Swapping side chains on a minibinder for ribonuclease P protein

The starting design is a 73-residue, three-helix minibinder that lays its first helix across the ribonuclease P protein component from an unclassified Ignavibacteriota bacterium. Every structure and binding change described here is a computer prediction, with nothing tested in the lab.

Target: MNSLTPLMVPIKGHDSFKRVLAKGIIVRTDNFLGSFVPNTRKIEPVCFGISIPKRHAKKAVVRNRTKRLVKESLISLAQNEKEKLLTFEEFVLIRTVKLPSHPKLVRLDDVKSEIYALFGKAMMRIG

Starting binder: QEPITLDYEEVLIEALEIILEMPNKNEEAIEIAFDEILEEAKNGEFKLPEGFTDEELREDNREALKIVVRNLQ

Modelled complex:
């Protein structure tokens, strides 16, 4: 398989979050929720969505940093555990707990740990 | 000062977050969650997205949330 296309792309469409939430397997960590639709067609790219609700982060700079760290965590997962990433054709990742008001207090290692845990839990559910 | 305005997507997520904290995650929980969201908006905790009536927001999300709560069983 020789791929010049991206491995994962953002989900598109007005109702994309609703669709994935309804179809997917819902798992949670302490601070995140994920909904994962299994990749029965075994195709690429897989599609992702990230939501950092304004109720959990009033400042755009905090929301935008957190989204970037989640995406960095997904890139790390793709590099280290590609098979887990490709198990799900569509997924959404949602912050469910308040974030610190200072963007620098949102740490990559903490976010990455939870994103990895979400995928681990989703894998266990399809078992 | 001025409350934040929720996007259409954030209303769905807020409803889901309320449902997840309830002891019984059923279809009645969906209606209760929307009652709470509408009351919070009325009290000024946040603003609802423009272009939708209260019932439109509830109706548009009800069927998806029915599937979600069924899958949470």
């Amino acid at each position: 398989m020789n791929s010049l296309t991206p491995l994962m792309v953002p989900i598109k469409g007005h109702d994309s979050f609703k669709r994935v939430l309804a179809k997917g397997i819902i798992v949670r960590t302490d601070n995140f929720l994920g909904s994962f639709v299994p990749n029965t067609r075994k195709i690429e790219p897989v599609c992702f969505g990230i939501s950092i609700p304004k109720r959990h982060a009033k400042k755009a700079v905090v929301r935008n940093r957190t989204k970037r760290l989640v995406k960095e965590s997904l890139i790390s997962l793709a590099q280290n555990e590609k098979e887990k990433l490709l198990t799900f054709e569509e997924f959404v990742l949602i912050r469910t707990v308040k974030l610190p008001s200072h963007p620098k207090l949102v740490r990559l290692d903490d976010v990455k740990s939870e994103i990895y845990a979400l995928f681990g839990k989703a894998m266990m559910r399809i078992g | 000062q001025e409350p934040i305005t929720l996007d259409y997507e954030e209303v769905l997520i807020e409803a889901l977050e309320i449902i997840l904290e309830m002891p019984n995650k059923n279809e009645e929980a969906i209606e209760i969650a929307f009652d709470e969201i509408l009351e919070e908006a009325k009290n000024g905790e946040f603003k609802l997205p423009e272009g939708f009536t209260d019932e439109e927001l509830r109706e548009d999300n009800r069927e998806a949330l029915k599937i979600v709560v069924r899958n949470l069983q």

On helix 1, binder L12, I13 and L16 cover a greasy patch that includes target L21, L33 and I94, while glutamates pair with target K54 and R55. Helix 2 also reaches target R55, and helix 3 rests along target K18, L21, A22 and I26. Swaps always refer to binder positions.

What happens with E9F, E17D and N61R together? Binder E9 leans on target F17, E17 hydrogen-bonds to target H56, and N61 grazes target K18.

Result: The mutant ranks worse than the start, which remains the current lead. The model cannot place it reliably, so contacts offer no explanation.

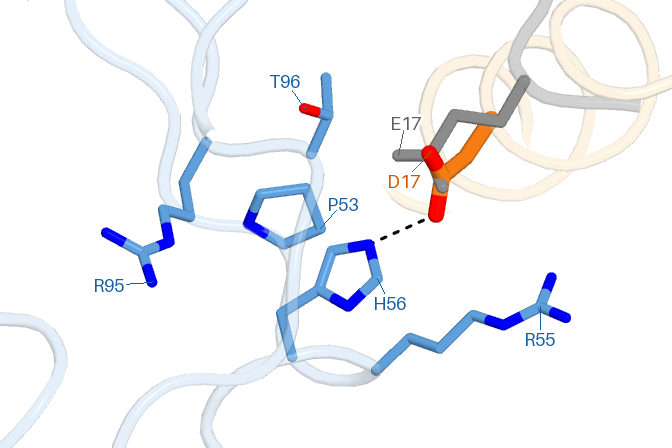
E17D is shown near target P53, R55 and H56, with the old side chain gray, the new one orange and target residues blue. Only one of the repeated predictions is pictured each time, with dashes for its possible hydrogen bonds; the description keeps to bonds found in a majority of the models.

How about E10I? This helix 1 glutamate touches target P53 and holds target K54 by a salt bridge and a hydrogen bond to its backbone.

Result: It is a poorer predicted binder, with an uncertain pose. Isoleucine's side chain can make neither polar link, which may be the cost.

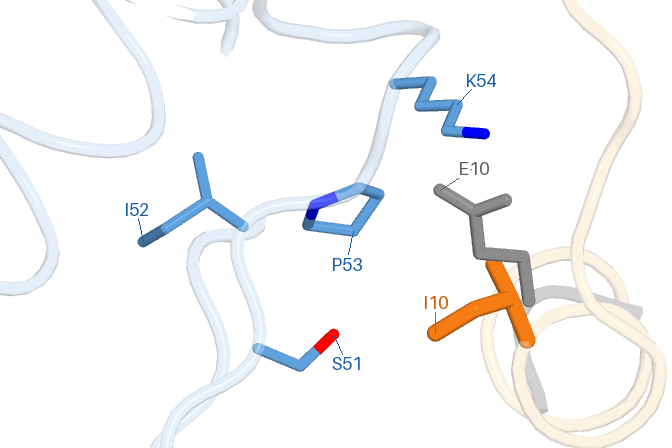
E10I is shown beside target P53 and K54.

What does E14P do? Binder E14, midway along helix 1, forms a salt bridge with target R55.

Result: The swap is expected to hurt, and no dependable pose emerges. Proline removes the charge and probably distorts the helix too.

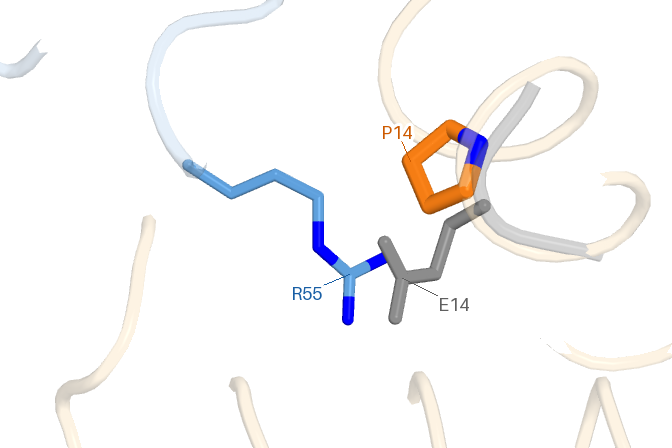
E14P appears with target R55.

What if E9D shortens the helix 1 acid lying against target F17?

Result: It ranks about the same and is not kept. D9 still touches target F17 but sits near the like charge of target D15. Contacts gained and lost elsewhere may cancel out.

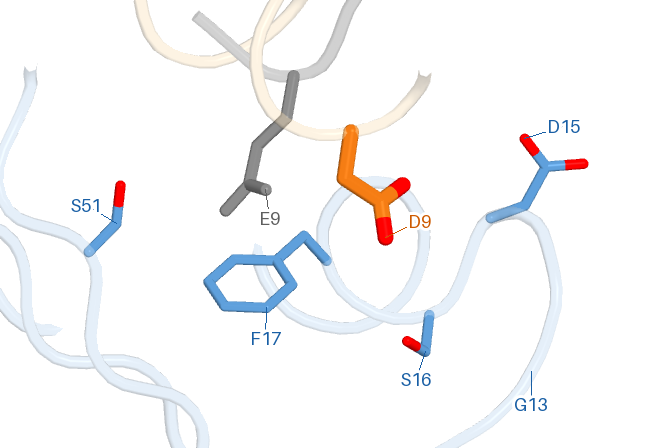
E9D is drawn near target D15, S16 and F17.

What if E9N puts a short, neutral amide against target F17?

Result: This is a far better predicted binder and becomes the current lead. N9 hydrogen-bonds to the backbone of target H14, S16 and F17, and to the S16 side chain. The pose shifts, bringing binder L12 and I13 onto target F17 while giving up hydrogen bonds to target K54. Since the similarly sized aspartate made little difference, the amide is the likely reason: it both donates and accepts hydrogen bonds, and is not repelled by target D15.

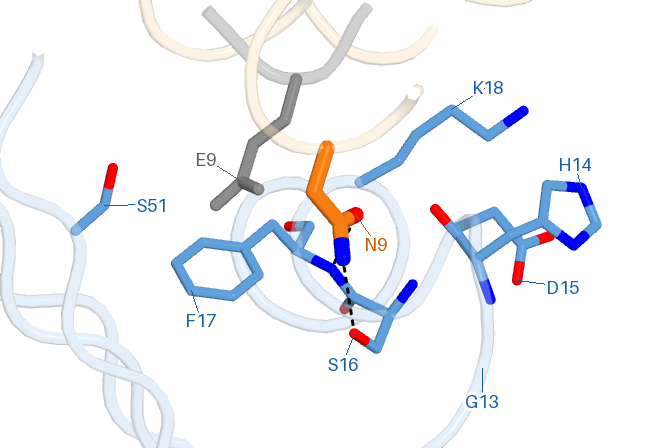
E9N is shown among target H14, D15, S16 and F17.

How do L6Q, L12E and F52K fare on this new background? Binder L12 nestles against target F17, K18 and L21. In the binder's loops, L6 has no consistent partner and F52 skims target H14.

Result: The mutant ranks far worse and has no trustworthy pose. A charge in the greasy patch is a plausible culprit, though L12E is not tested alone.

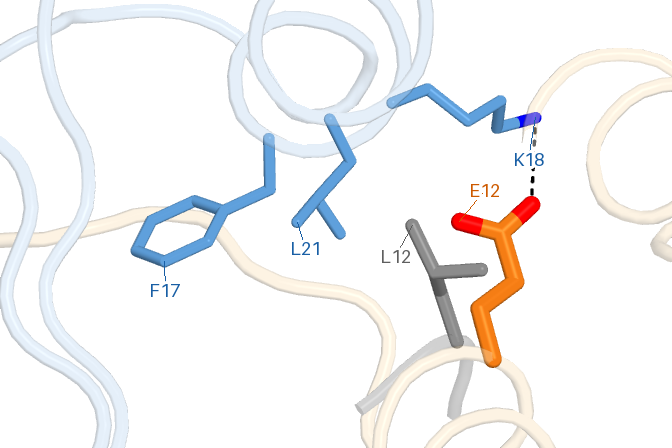
L12E appears with target F17, K18 and L21.

What about the aromatics L20Y, A64F and L72Y? Binder L20 now touches target T96. On helix 3, A64 meets target K18 and L72 brushes target I26 and L33.

Result: Together they are expected to hurt badly. The rings may be too bulky, but the pose is too uncertain to tell.

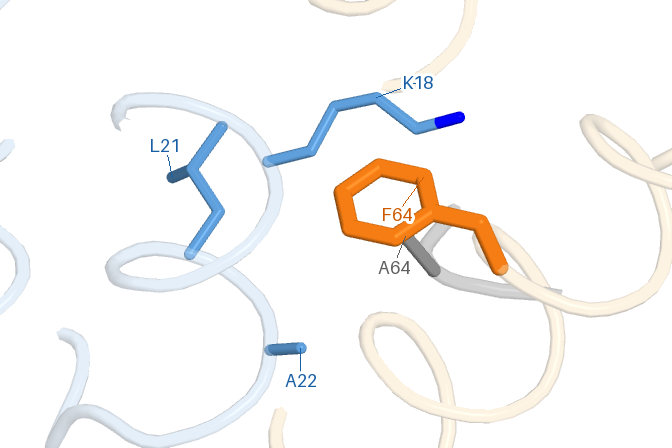
A64F is drawn beside target K18, L21 and A22.

What comes of T5E, L12I and E17L? Binder T5, in a loop, has no lasting contact, and L12 lies on target F17, K18 and L21. E17 sits among target P53, R55, H56 and T96, hydrogen-bonding to the histidine.

Result: The mutant ranks better, so these swaps join E9N in the current lead. The backbone of E5 hydrogen-bonds to target K54, I12 keeps target K18 and L21, and L17 meets the glutamate's old neighbours without the hydrogen bond. That site may prefer nonpolar packing, but no single swap can take the credit.

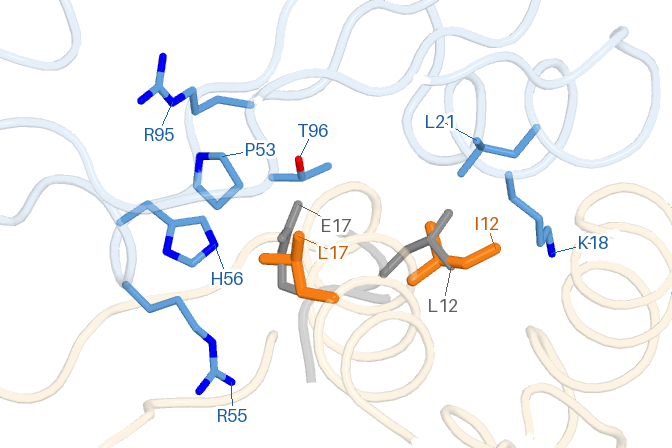
E17L and L12I are shown with target K18, L21, P53, R55, H56 and T96.

How do N9L, E10Y and F46M compare? Binder N9 hydrogen-bonds along the target backbone between G13 and F17, E10 pairs with target K54, and loop residue F46 rests on target R55.

Result: They make a far poorer predicted binder. The pose moves, L9 loses its hold, Y10 lands on target H14 and F17, and M46 hardly reaches target R55. Leucine cannot supply the amide's hydrogen bonds, which probably contributes.

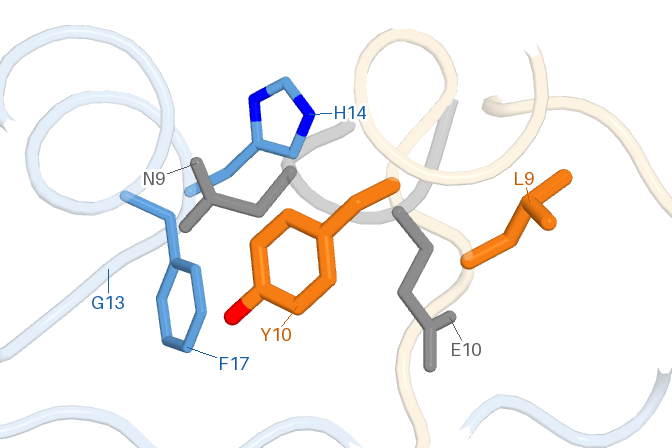
N9L and E10Y appear near target G13, H14 and F17, with the old binder overlaid on the new pose.

What does V68A change? This helix 3 valine contacts target L21 and I26.

Result: The swap ranks worse. Alanine keeps target L21 but loses I26, suggesting that valine's extra nonpolar reach matters.

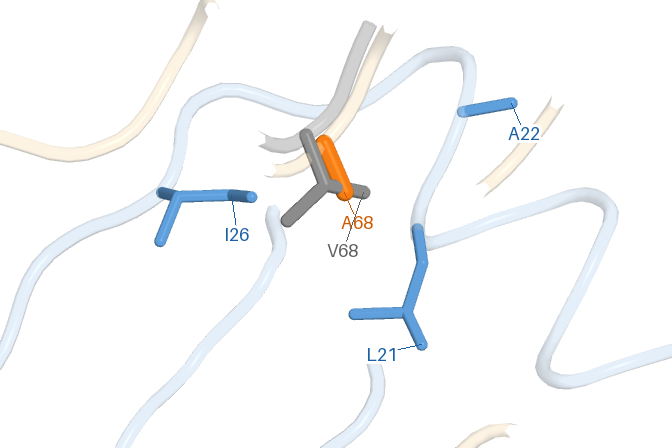
V68A is shown beside target L21, A22 and I26.

What happens when E40Q and L57F accompany V68A? Besides the valine's contacts, binder E40 on helix 2 salt-bridges to target R55, while L57 on helix 3 has no regular partner.

Result: This mutant ranks far worse than the current lead. Neither Q40 nor F57 engages the target steadily, A68 again misses target I26, and binder N9 loses its hydrogen bonds to target H14. The drop exceeds that of V68A alone, perhaps because the salt bridge is gone.

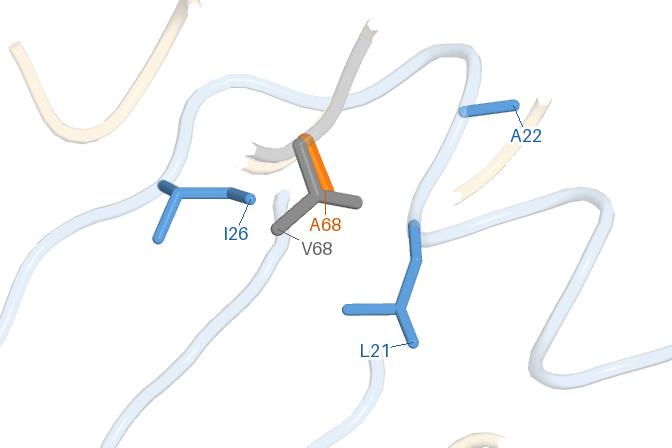
V68A is drawn in this combination with target L21, A22 and I26.

How about E14Y, L16D and L72Q? Binder E14 pairs with target R55, L16 covers target L21 and L33, and L72 lightly touches target I26, R28 and L33.

Result: The set is expected to hurt greatly, and its placement is unreliable. Losing a salt bridge and pushing an acid between leucines could both contribute.

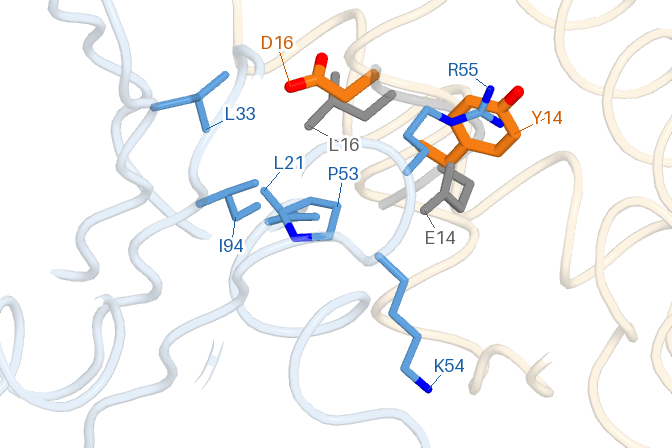
E14Y and L16D are overlaid on the earlier pose, near target L21, L33 and R55.

Where do N9L, E10D and E14Q rank? Binder N9 grips the backbone around target H14, while E10 and E14 pair with target K54 and R55, respectively.

Result: They rank far worse. D10 keeps its salt bridge, but L9 merely rests on target H14 and F17, and Q14 trades its charge pair for a hydrogen bond to the backbone of target R55. The lost polar links at positions 9 and 14 are the likelier causes.

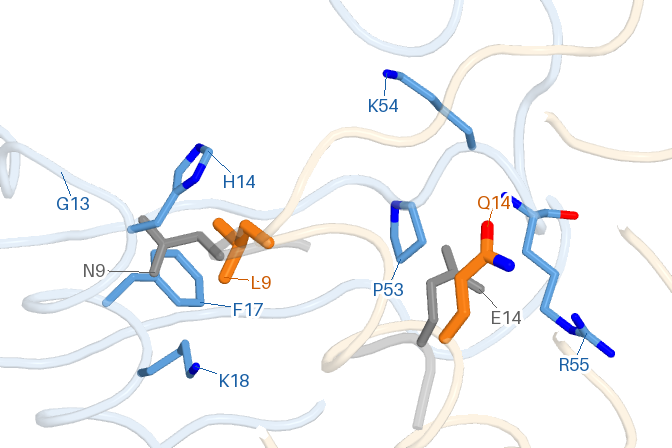
N9L and E14Q appear with target H14, F17, K54 and R55.

What do E5Q, E14Q and L17F do? The backbone of binder E5 bonds to target K54, E14 pairs with target R55, and L17 sits among target P53, R55, H56 and T96.

Result: The mutant is a much poorer predicted binder. Q5 preserves the backbone bond, but Q14 only grazes target R55 and F17 loses target P53. Either loss could matter.

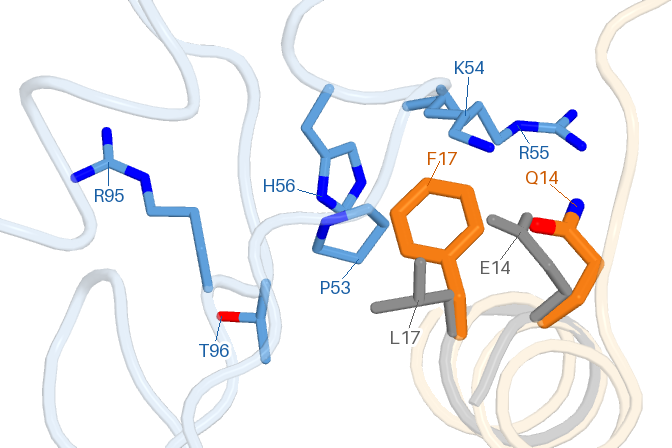
L17F and E14Q are shown near target P53, R55, H56 and T96.

What about E14D, L20K and A64L? Binder E14 pairs with target R55, L20 lies across target R28, L33 and T96, and A64 touches target K18.

Result: These swaps are expected to hurt severely. D14 retains the salt bridge and L64 adds contact with target L21 and A22, but K20 keeps only target T96 and sits near the positive target R28. Repulsion there may contribute, as may the backbone hydrogen bonds that binder N9 loses.

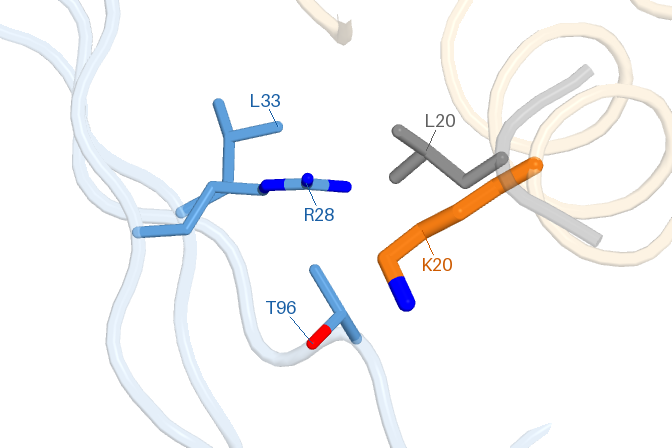
L20K is drawn beside target R28, L33 and T96.

How do E40W, F46W and D60Q fare? Binder E40 and F46 hold target R55 by charge and packing, and D60 on helix 3 makes a backbone hydrogen bond to target K18.

Result: The combination ranks worse. Both tryptophans lie against target R55, but the salt bridge is gone and Q60 scarcely meets target K18. Added bulk seems not to replace the polar links.

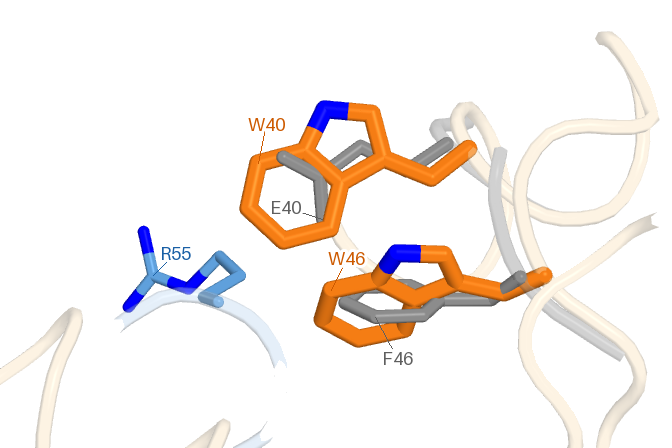
E40W and F46W appear with target R55.

What comes of E14Q, L17D and N61W? Binder E14 pairs with target R55, L17 contacts target P53, R55, H56 and T96, and N61 skims target K18.

Result: This is a far poorer predicted binder, despite new contacts. D17 salt-bridges to target R55 and hydrogen-bonds to target H56, and W61 leans on target K18. However, Q14 nearly lets go of target R55, and binder E40 and F46 lose it. The new links apparently do not repay those losses and the missing leucine packing.

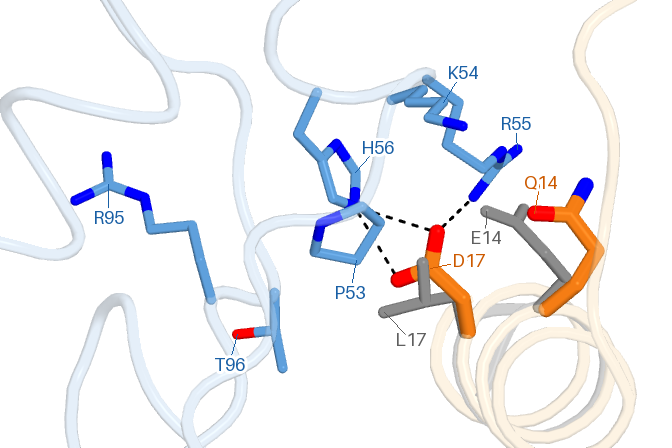
L17D and E14Q are shown near target P53, R55, H56 and T96.

The best design overall carries T5E, E9N, L12I and E17L. It ranks far better than the start, and its interface is predicted with confidence.

Final binder: QEPIELDYNEVIIEALLIILEMPNKNEEAIEIAFDEILEEAKNGEFKLPEGFTDEELREDNREALKIVVRNLQ

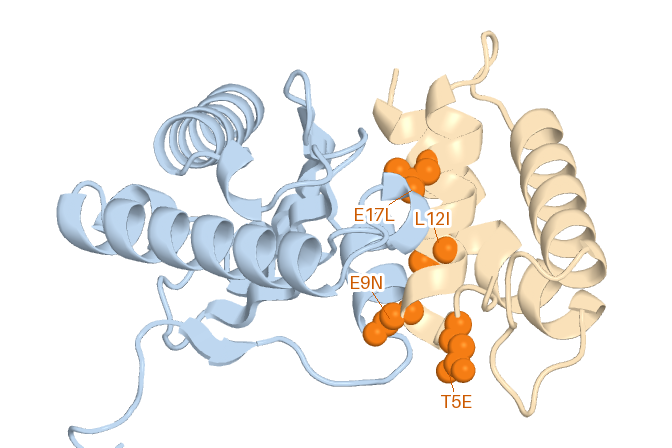
The final complex is shown with the target pale blue, the binder pale orange and side chains that differ from the start as orange spheres.

The predictions most clearly favor asparagine at binder position 9, where it hydrogen-bonds to the target backbone between G13 and F17. Beside it, they favor aliphatic side chains at binder 12, 13, 16, 17 and 20, covering target F17, L21, L33, P53 and T96, with valine at 68 reaching target I26. Acids at binder 10, 14 and 40 complement target K54 and R55, and binder F46 adds packing on the arginine.

Single swaps argue against isoleucine at binder 10, proline at 14 and alanine at 68. Combined swaps suggest, less firmly, avoiding a greasy residue at 9, charges at 12, 16 or 20, bulk at 64, and neutral replacements for the acids around target R55.